Engineer: A binder at this site has to cover small, mostly nonpolar helix side chains, cope with scattered charges, and meet a loop rich in glycine, alanine and proline. The target is a bacterial SCP orthologue domain-containing protein from Actinomycetes.

Target sequence: MRDAVRVLLGALADLAPGRSVEVRVPPYGAIQCVAGPRHTRGTPPNVIETDPRTWIDLATGRSSWADAVNSGRVRASGNRADLTPYLPLAGRTPTAGAAGEA

Starting nanobody, numbered sequentially rather than by an antibody scheme: QVQLQESGGGVVGPGGSLRLACAFSGRGVYINTIAWFRQTPGEERDFVAAINLILGETSYGDFVEGRFTITRDNAKNTVNLQMNFLKPEDTADYYCAATLLLSRRPGPDYWGQGTQVTVSS

Analyst: All the structures and binding changes here are computed, with none measured in a lab. Each candidate is built on the current lead and compared with it, beginning with the starting nanobody.

Engineer: For binding, is p.Ile54Met an upgrade or a downgrade?

Analyst: A predicted downgrade, so the lead stands. Ile54, in the binder's CDR2, rests against target helix residues Ala4 and Leu8. Methionine is also hydrophobic, but longer and more flexible, and may fill that spot less snugly. The variant has no reliable pose to confirm this.

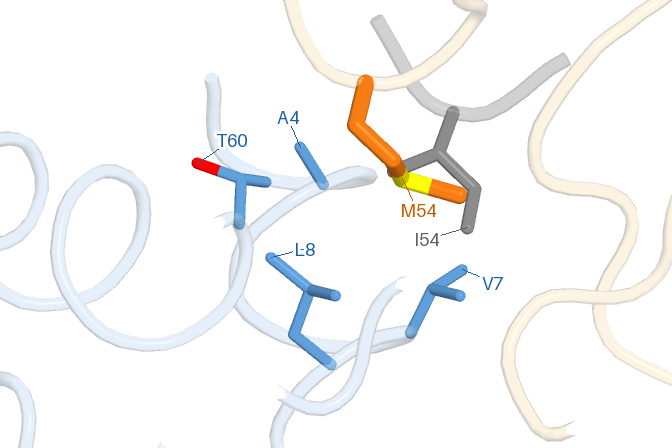
The p.Ile54Met replacement near target Ala4, Val7 and Leu8, with the old side chain gray, the new one orange and target residues blue. Here and below, any dashes link polar atoms that lie close in one sampled model; the discussion ignores those that don't recur across predictions.

Engineer: Would p.Leu55Ala, p.Leu101Trp and p.Arg104Met together be worth keeping?

Analyst: No, predicted binding declines sharply. In the lead, CDR2's Leu55 touches target Thr60. In CDR3, Leu101 covers target Leu8, Ala11 and Ala90, while Arg104 grazes target Leu15 and Leu89. The candidate trims one leucine, enlarges another and removes a charge. Its placement is uncertain, and no single replacement can be blamed.

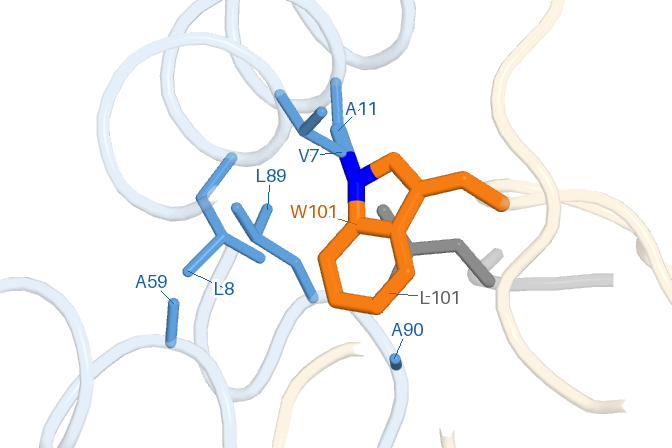
The p.Leu101Trp replacement near target Leu8, Ala11, Leu89 and Ala90.

Engineer: Can I order p.Tyr30His without worrying about losing binding?

Analyst: Binding is predicted to hold about steady, which leaves the lead unchanged. CDR1's Tyr30 lies over target Val7, Gly10 and Ala11, hydrogen-bonding to Asp14 and the Gly10 backbone. The smaller histidine ring keeps only the Val7 and Ala11 contacts, and the pose shifts. Those particular hydrogen bonds therefore seem dispensable.

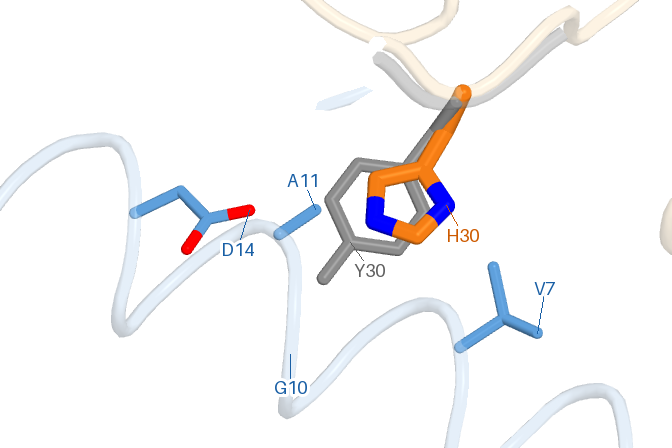
The p.Tyr30His replacement near target Val7, Gly10, Ala11 and Asp14.

Engineer: If the current lead acquires p.Tyr30Thr, p.Ile54Val and p.Leu55Trp, which way does binding move?

Analyst: Far downward in the prediction, with no dependable pose. The binder loses its ring over target Val7 and Ala11, shortens the side chain against Ala4 and Leu8, and puts a bulky indole where leucine meets Thr60. Any of these could disturb the fit, and the set is dropped.

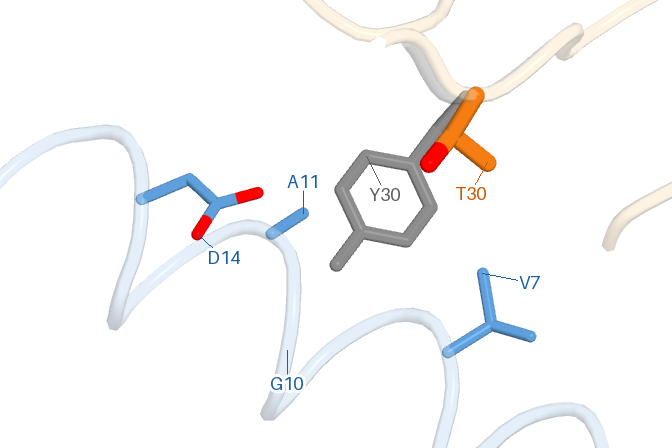
The p.Tyr30Thr replacement, laid onto the earlier design's pose, near target Val7, Gly10, Ala11 and Asp14.

Engineer: Does combining p.Tyr30Trp, p.Thr33Ser and p.Gly107Phe improve or worsen binding?

Analyst: It improves predicted binding, and all three carry forward. Trp30 keeps tyrosine's contacts with target Val7, Gly10 and Ala11 and the hydrogen bond to Asp14, though not the one to Gly10. In CDR1, Ser33 settles against target Thr93, which threonine only brushed. In CDR3, Phe107 reaches target Glu101, where glycine had no stable contact.

Elsewhere, binder Ala35 and Phe37 meet target Pro94, and binder Leu101 gains a backbone-to-backbone hydrogen bond with target Gly91. Closer engagement of the target loop may explain the gain, but the credit belongs to the set.

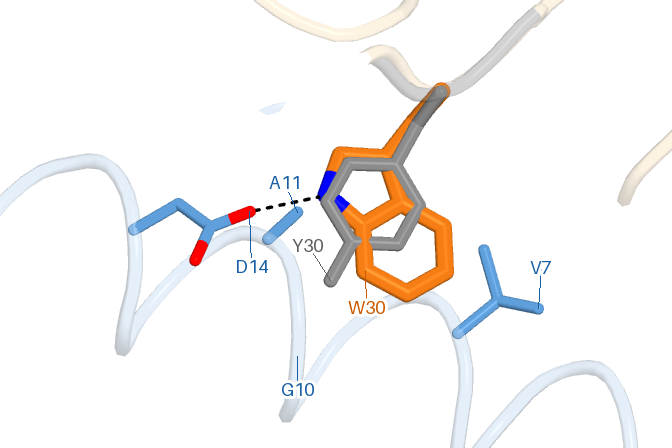
The p.Tyr30Trp replacement near target Val7, Gly10, Ala11 and Asp14.

Engineer: Is the p.Leu102Ile variant going to bind worse, better or about equally?

Analyst: Far worse, as modelled, so leucine stays. CDR3's Leu102 sits among target Ala11, Leu15 and Leu89, a nonpolar patch joining helix and loop. Isoleucine has the same size but branches closer to the backbone. With no trustworthy pose, I can only infer that shape matters here.

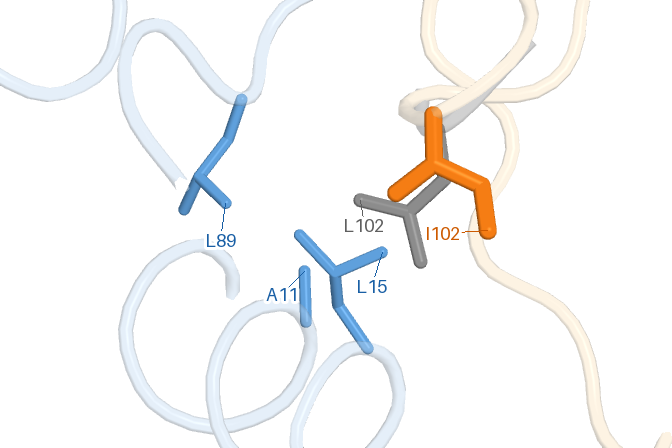
The p.Leu102Ile replacement near target Ala11, Leu15 and Leu89.

Engineer: Is p.Leu102Pro an upgrade or a downgrade?

Analyst: A computed downgrade, also set aside. Proline lacks leucine's reach toward target Ala11, Leu15 and Leu89, and its ring constrains the CDR3 backbone. Either could matter, but the variant cannot be placed with confidence.

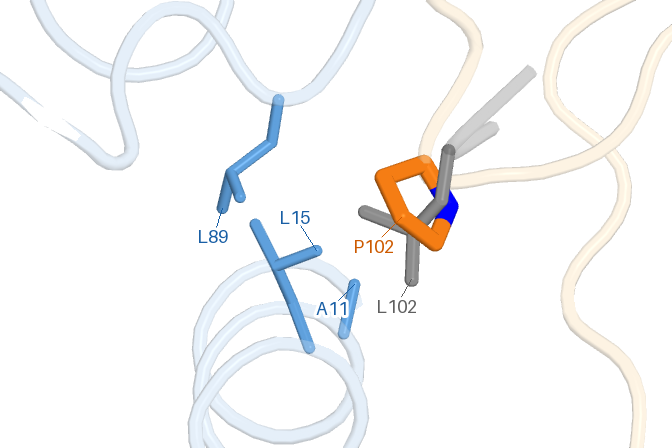
The p.Leu102Pro replacement near target Ala11, Leu15 and Leu89.

Engineer: Would p.Leu55Asp be worth adopting?

Analyst: No, binding is expected to decline. Aspartate gives up leucine's contact with target Thr60 and forms a salt bridge with target Arg62. However, binder Glu57 loses its own bridge to that arginine, and binder Ile54 loses target Ala4. The binder apparently just swaps one salt bridge for another while shedding nonpolar contact.

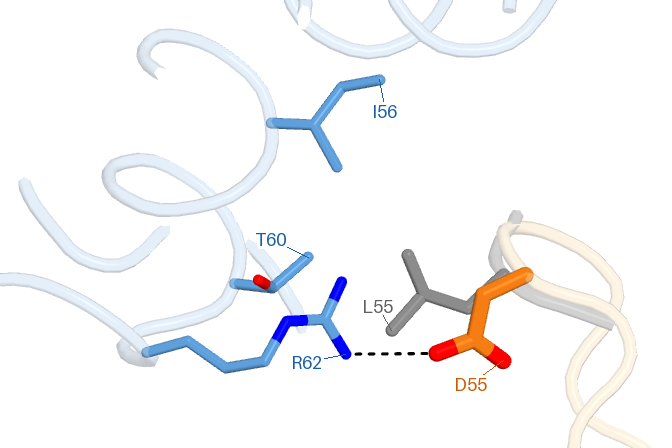
The p.Leu55Asp replacement near target Ile56, Thr60 and Arg62.

Engineer: Can I order p.Leu101Asp without losing binding?

Analyst: No, predicted binding drops steeply, and no credible pose emerges. Binder Leu101 lies against target Leu8, Ala11 and Ala90, with its backbone bonded to Gly91. A carboxylate there would probably have to shed water with no positive partner to compensate. The lead stands.

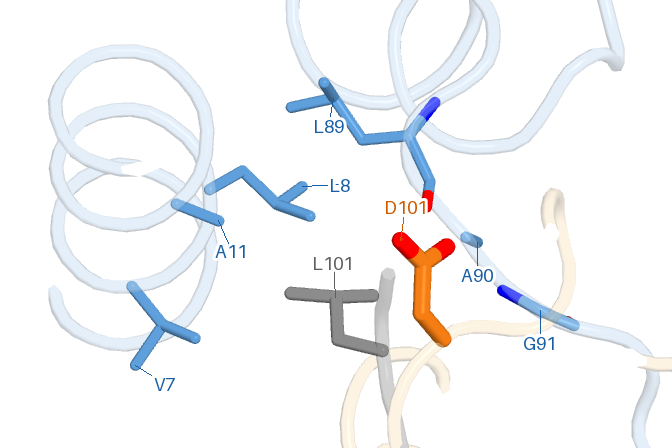
The p.Leu101Asp replacement, laid onto the earlier design's pose, near target Leu8, Ala11, Ala90 and Gly91.

Engineer: If the current lead acquires p.Leu102Trp, which direction does binding take?

Analyst: Downward, by the prediction, so it is not kept. Tryptophan retains leucine's contacts with target Ala11, Leu15 and Leu89, adding Asp14 and a backbone hydrogen bond with Leu89. Binder Trp30 and Arg45 also gain contact, but binder Leu101 comes away from target Leu8 and Ala11. The large ring may lift its neighbour off the helix, so extra contact need not mean a better fit.

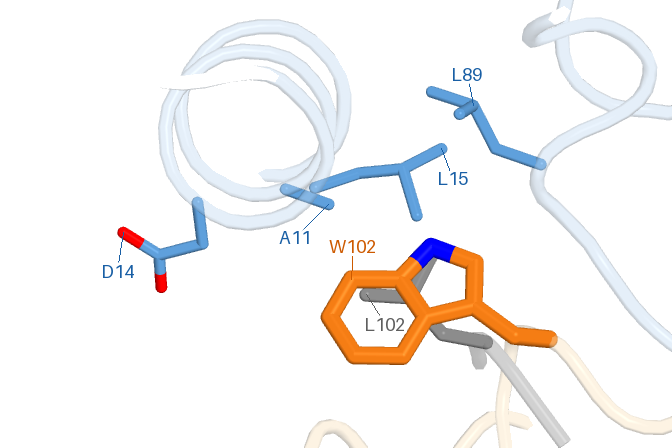
The p.Leu102Trp replacement near target Ala11, Asp14, Leu15 and Leu89.

Engineer: Can you tell me whether p.Leu101Val improves or worsens binding?

Analyst: It improves it in the model, giving a new lead. Valine keeps the contact with target Ala11 and the backbone bond to Gly91, and trades Leu8 and Ala90 for Leu89. A compact side chain that remains nonpolar, unlike aspartate, may seat more easily between the target's helix and loop.

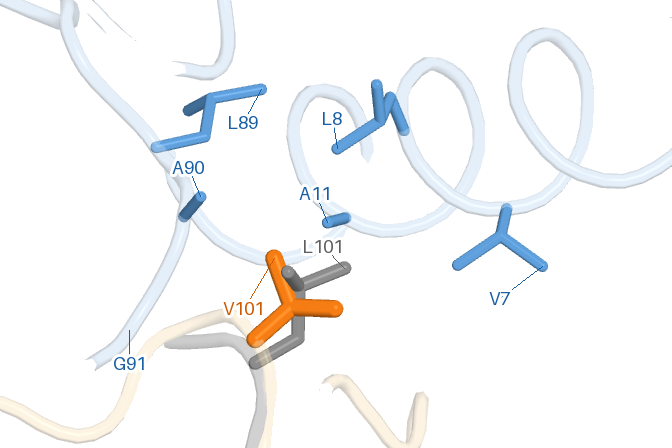
The p.Leu101Val replacement near target Leu8, Ala11, Leu89, Ala90 and Gly91.

Engineer: Will the p.Leu55Ser variant bind worse, better or about equally?

Analyst: Far worse, according to the prediction, so Leu55 remains. Serine loses the contact with target Thr60 and only skims Arg62 and Thr93. Together with aspartate's result, that suggests a need for nonpolar bulk here. Serine also lacks the salt bridge that may have softened aspartate's loss.

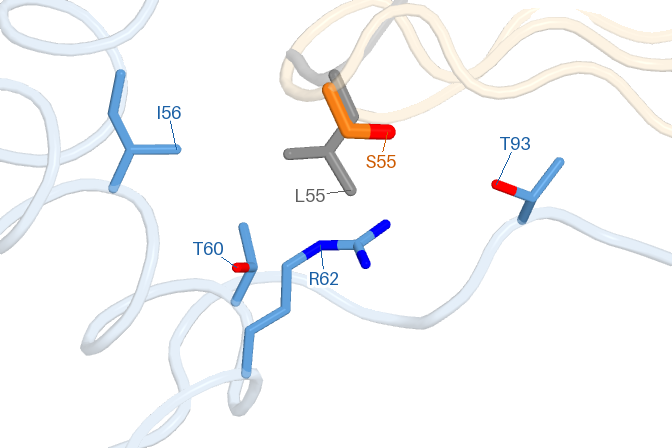
The p.Leu55Ser replacement near target Thr60, Arg62 and Thr93.

Engineer: Is p.Ser59Ile an upgrade or a downgrade?

Analyst: Neither; it is a predicted sideways move and is not adopted. CDR2's Ser59 hardly reaches target Pro94, whereas isoleucine leans against Thr93 and Thr95. Binder Pro108 gains contact with target Pro94 as binder Phe37 loses it. Contact along the loop seems to be redistributed without net benefit.

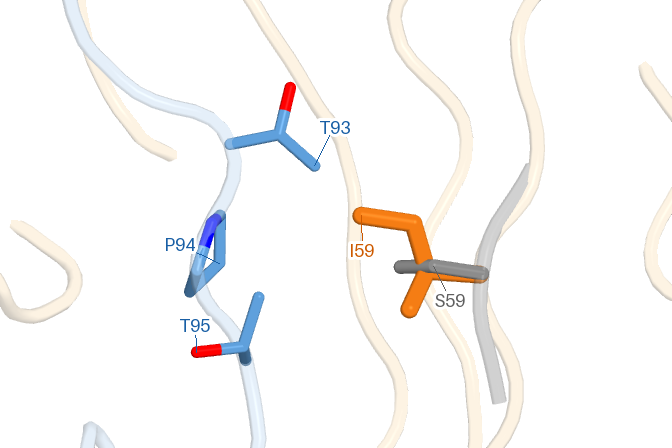
The p.Ser59Ile replacement near target Thr93, Pro94 and Thr95.

Engineer: Would p.Gly28Asn be worth keeping?

Analyst: Yes, computed binding improves, and it joins the lead. This CDR1 position only grazes target Asp14, before and after. Binder Val101 gains target Ala90, while binder Phe37 loses Pro94. Replacing glycine might restrain CDR1, but the contacts do not really explain the gain.

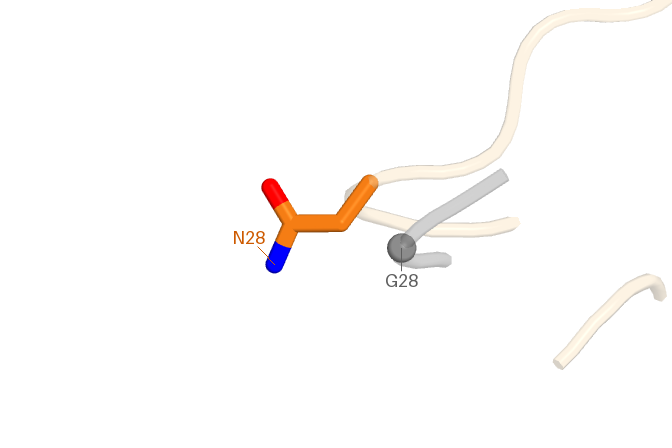
The p.Gly28Asn replacement, with no target residue close enough to be drawn.

Engineer: Can I order p.Asn32Leu without worrying about binding?

Analyst: Yes, predicted binding improves greatly, making this the current lead. CDR1's Asn32 only brushes the target loop from Ala90 to Thr93, whereas leucine rests against Arg92. The hydrocarbon stretch of an arginine can be a good partner for a nonpolar side chain.

Nearby, binder Ser33 gains a hydrogen bond to target Thr93 as binder Asn52 loses one. Framework Phe37 moves from target Ala99 to Thr95 and Ala96, and framework Phe47 releases Ala96. The benefit may come from this reseating of the loop as well as from the leucine's own contact.

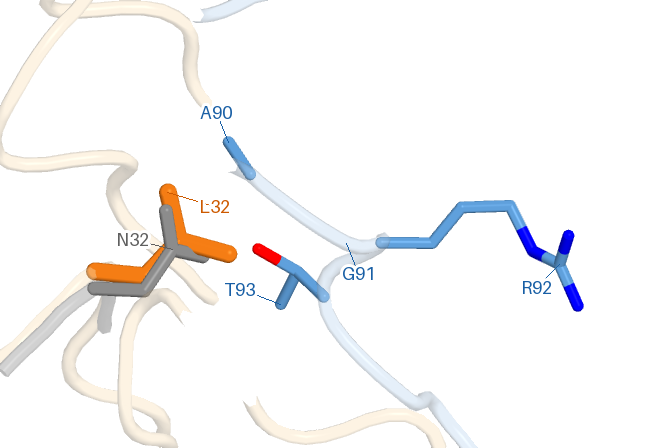
The p.Asn32Leu replacement near target Ala90, Gly91, Arg92 and Thr93.

Engineer: If the current lead goes back to leucine with p.Val101Leu, where does binding move?

Analyst: Downward in the model, so valine stays. Leucine keeps valine's contacts and adds target Leu8, while binder Leu32 gains Gly91. But binder Trp30 loses a hydrogen bond to the target Gly10 backbone, which it makes in the current lead. Binder Ile54 and Leu55 also lose target Ala4 and Arg62, respectively. The longer side chain plausibly nudges the other binder loops out of place.

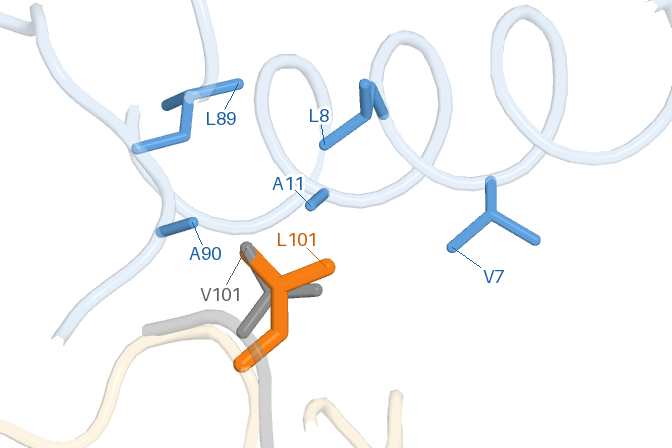
The p.Val101Leu replacement near target Leu8, Ala11, Leu89 and Ala90.

Engineer: Does p.Leu32Tyr improve or worsen binding?

Analyst: It worsens predicted binding, and leucine is retained. Tyrosine keeps the contact with target Arg92 and spreads onto Ala90 and Gly91, while binder Phe107 picks up target Glu101. These contacts do not account for the decline, although a rigid ring with a polar tip may suit this loop less well.

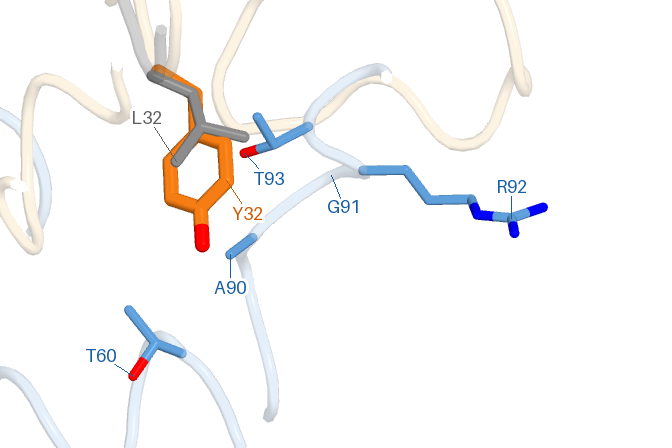
The p.Leu32Tyr replacement near target Ala90, Gly91 and Arg92.

Engineer: With p.Ile54Phe, p.Arg104Tyr and p.Arg105Leu together, is binding worse, better or about equal?

Analyst: It is predicted to be far worse, with no convincing pose, so the lead stands. There, binder Ile54 fits against target Ala4, Val7 and Leu8. CDR3's Arg104 hydrogen-bonds to the backbone of target Pro88 and Leu89 and touches Gly91, while Arg105 meets target Ala102. Crowding the helix or losing arginine's hydrogen-bond donors could each hurt, but their effects cannot be separated.

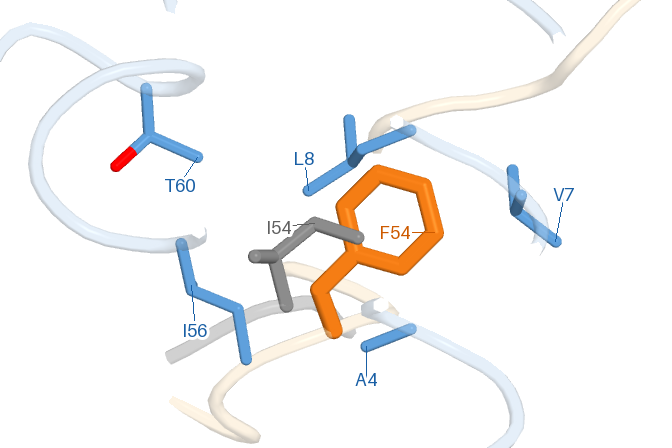
The p.Ile54Phe replacement near target Ala4, Val7 and Leu8.

Engineer: Which design comes out best overall?

Analyst: The one carrying p.Gly28Asn, p.Tyr30Trp, p.Asn32Leu, p.Thr33Ser, p.Leu101Val and p.Gly107Phe. It is predicted to bind far better than the starting nanobody, with a confidently modelled interface.

Final sequence: QVQLQESGGGVVGPGGSLRLACAFSGRNVWILSIAWFRQTPGEERDFVAAINLILGETSYGDFVEGRFTITRDNAKNTVNLQMNFLKPEDTADYYCAATLVLSRRPFPDYWGQGTQVTVSS

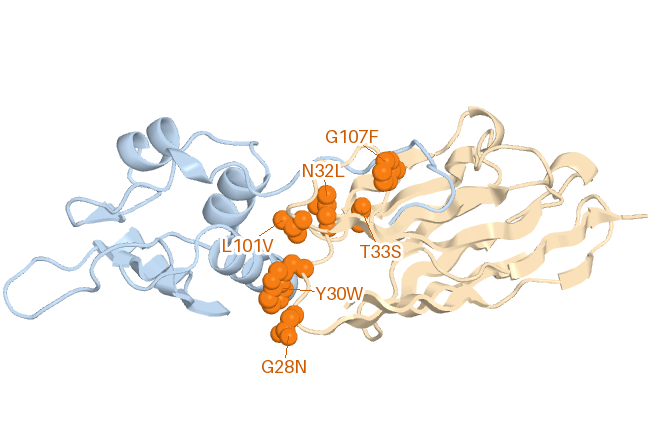
The whole final complex, with the target pale blue, the binder pale orange and side chains that differ from the start as orange spheres.

Engineer: What does this target want from a binder?

Analyst: The predictions favor well-fitted nonpolar side chains against its helices. That means binder Ile54 against target Ala4, Val7 and Leu8, Leu55 against Thr60, and a ring at binder position 30 over Val7 and Ala11. Where target helix and loop meet, they favor the binder's compact Val101, its backbone bonded to target Gly91, beside Leu102 against target Ala11, Leu15 and Leu89.

Along the target loop, they favor binder Leu32 against Arg92. Binder Ser33 and Arg104 supply hydrogen bonds there, and Phe37, Phe47 and Phe107 cover the loop's continuation, though none of these five is assessed alone.

On the binder, the predictions argue against methionine at 54, small polar residues at 55, aspartate or the longer leucine at 101, tyrosine at 32, and isoleucine, proline or tryptophan at 102. They favor a side chain that fits and leaves its neighbours seated over one that merely touches more of the target.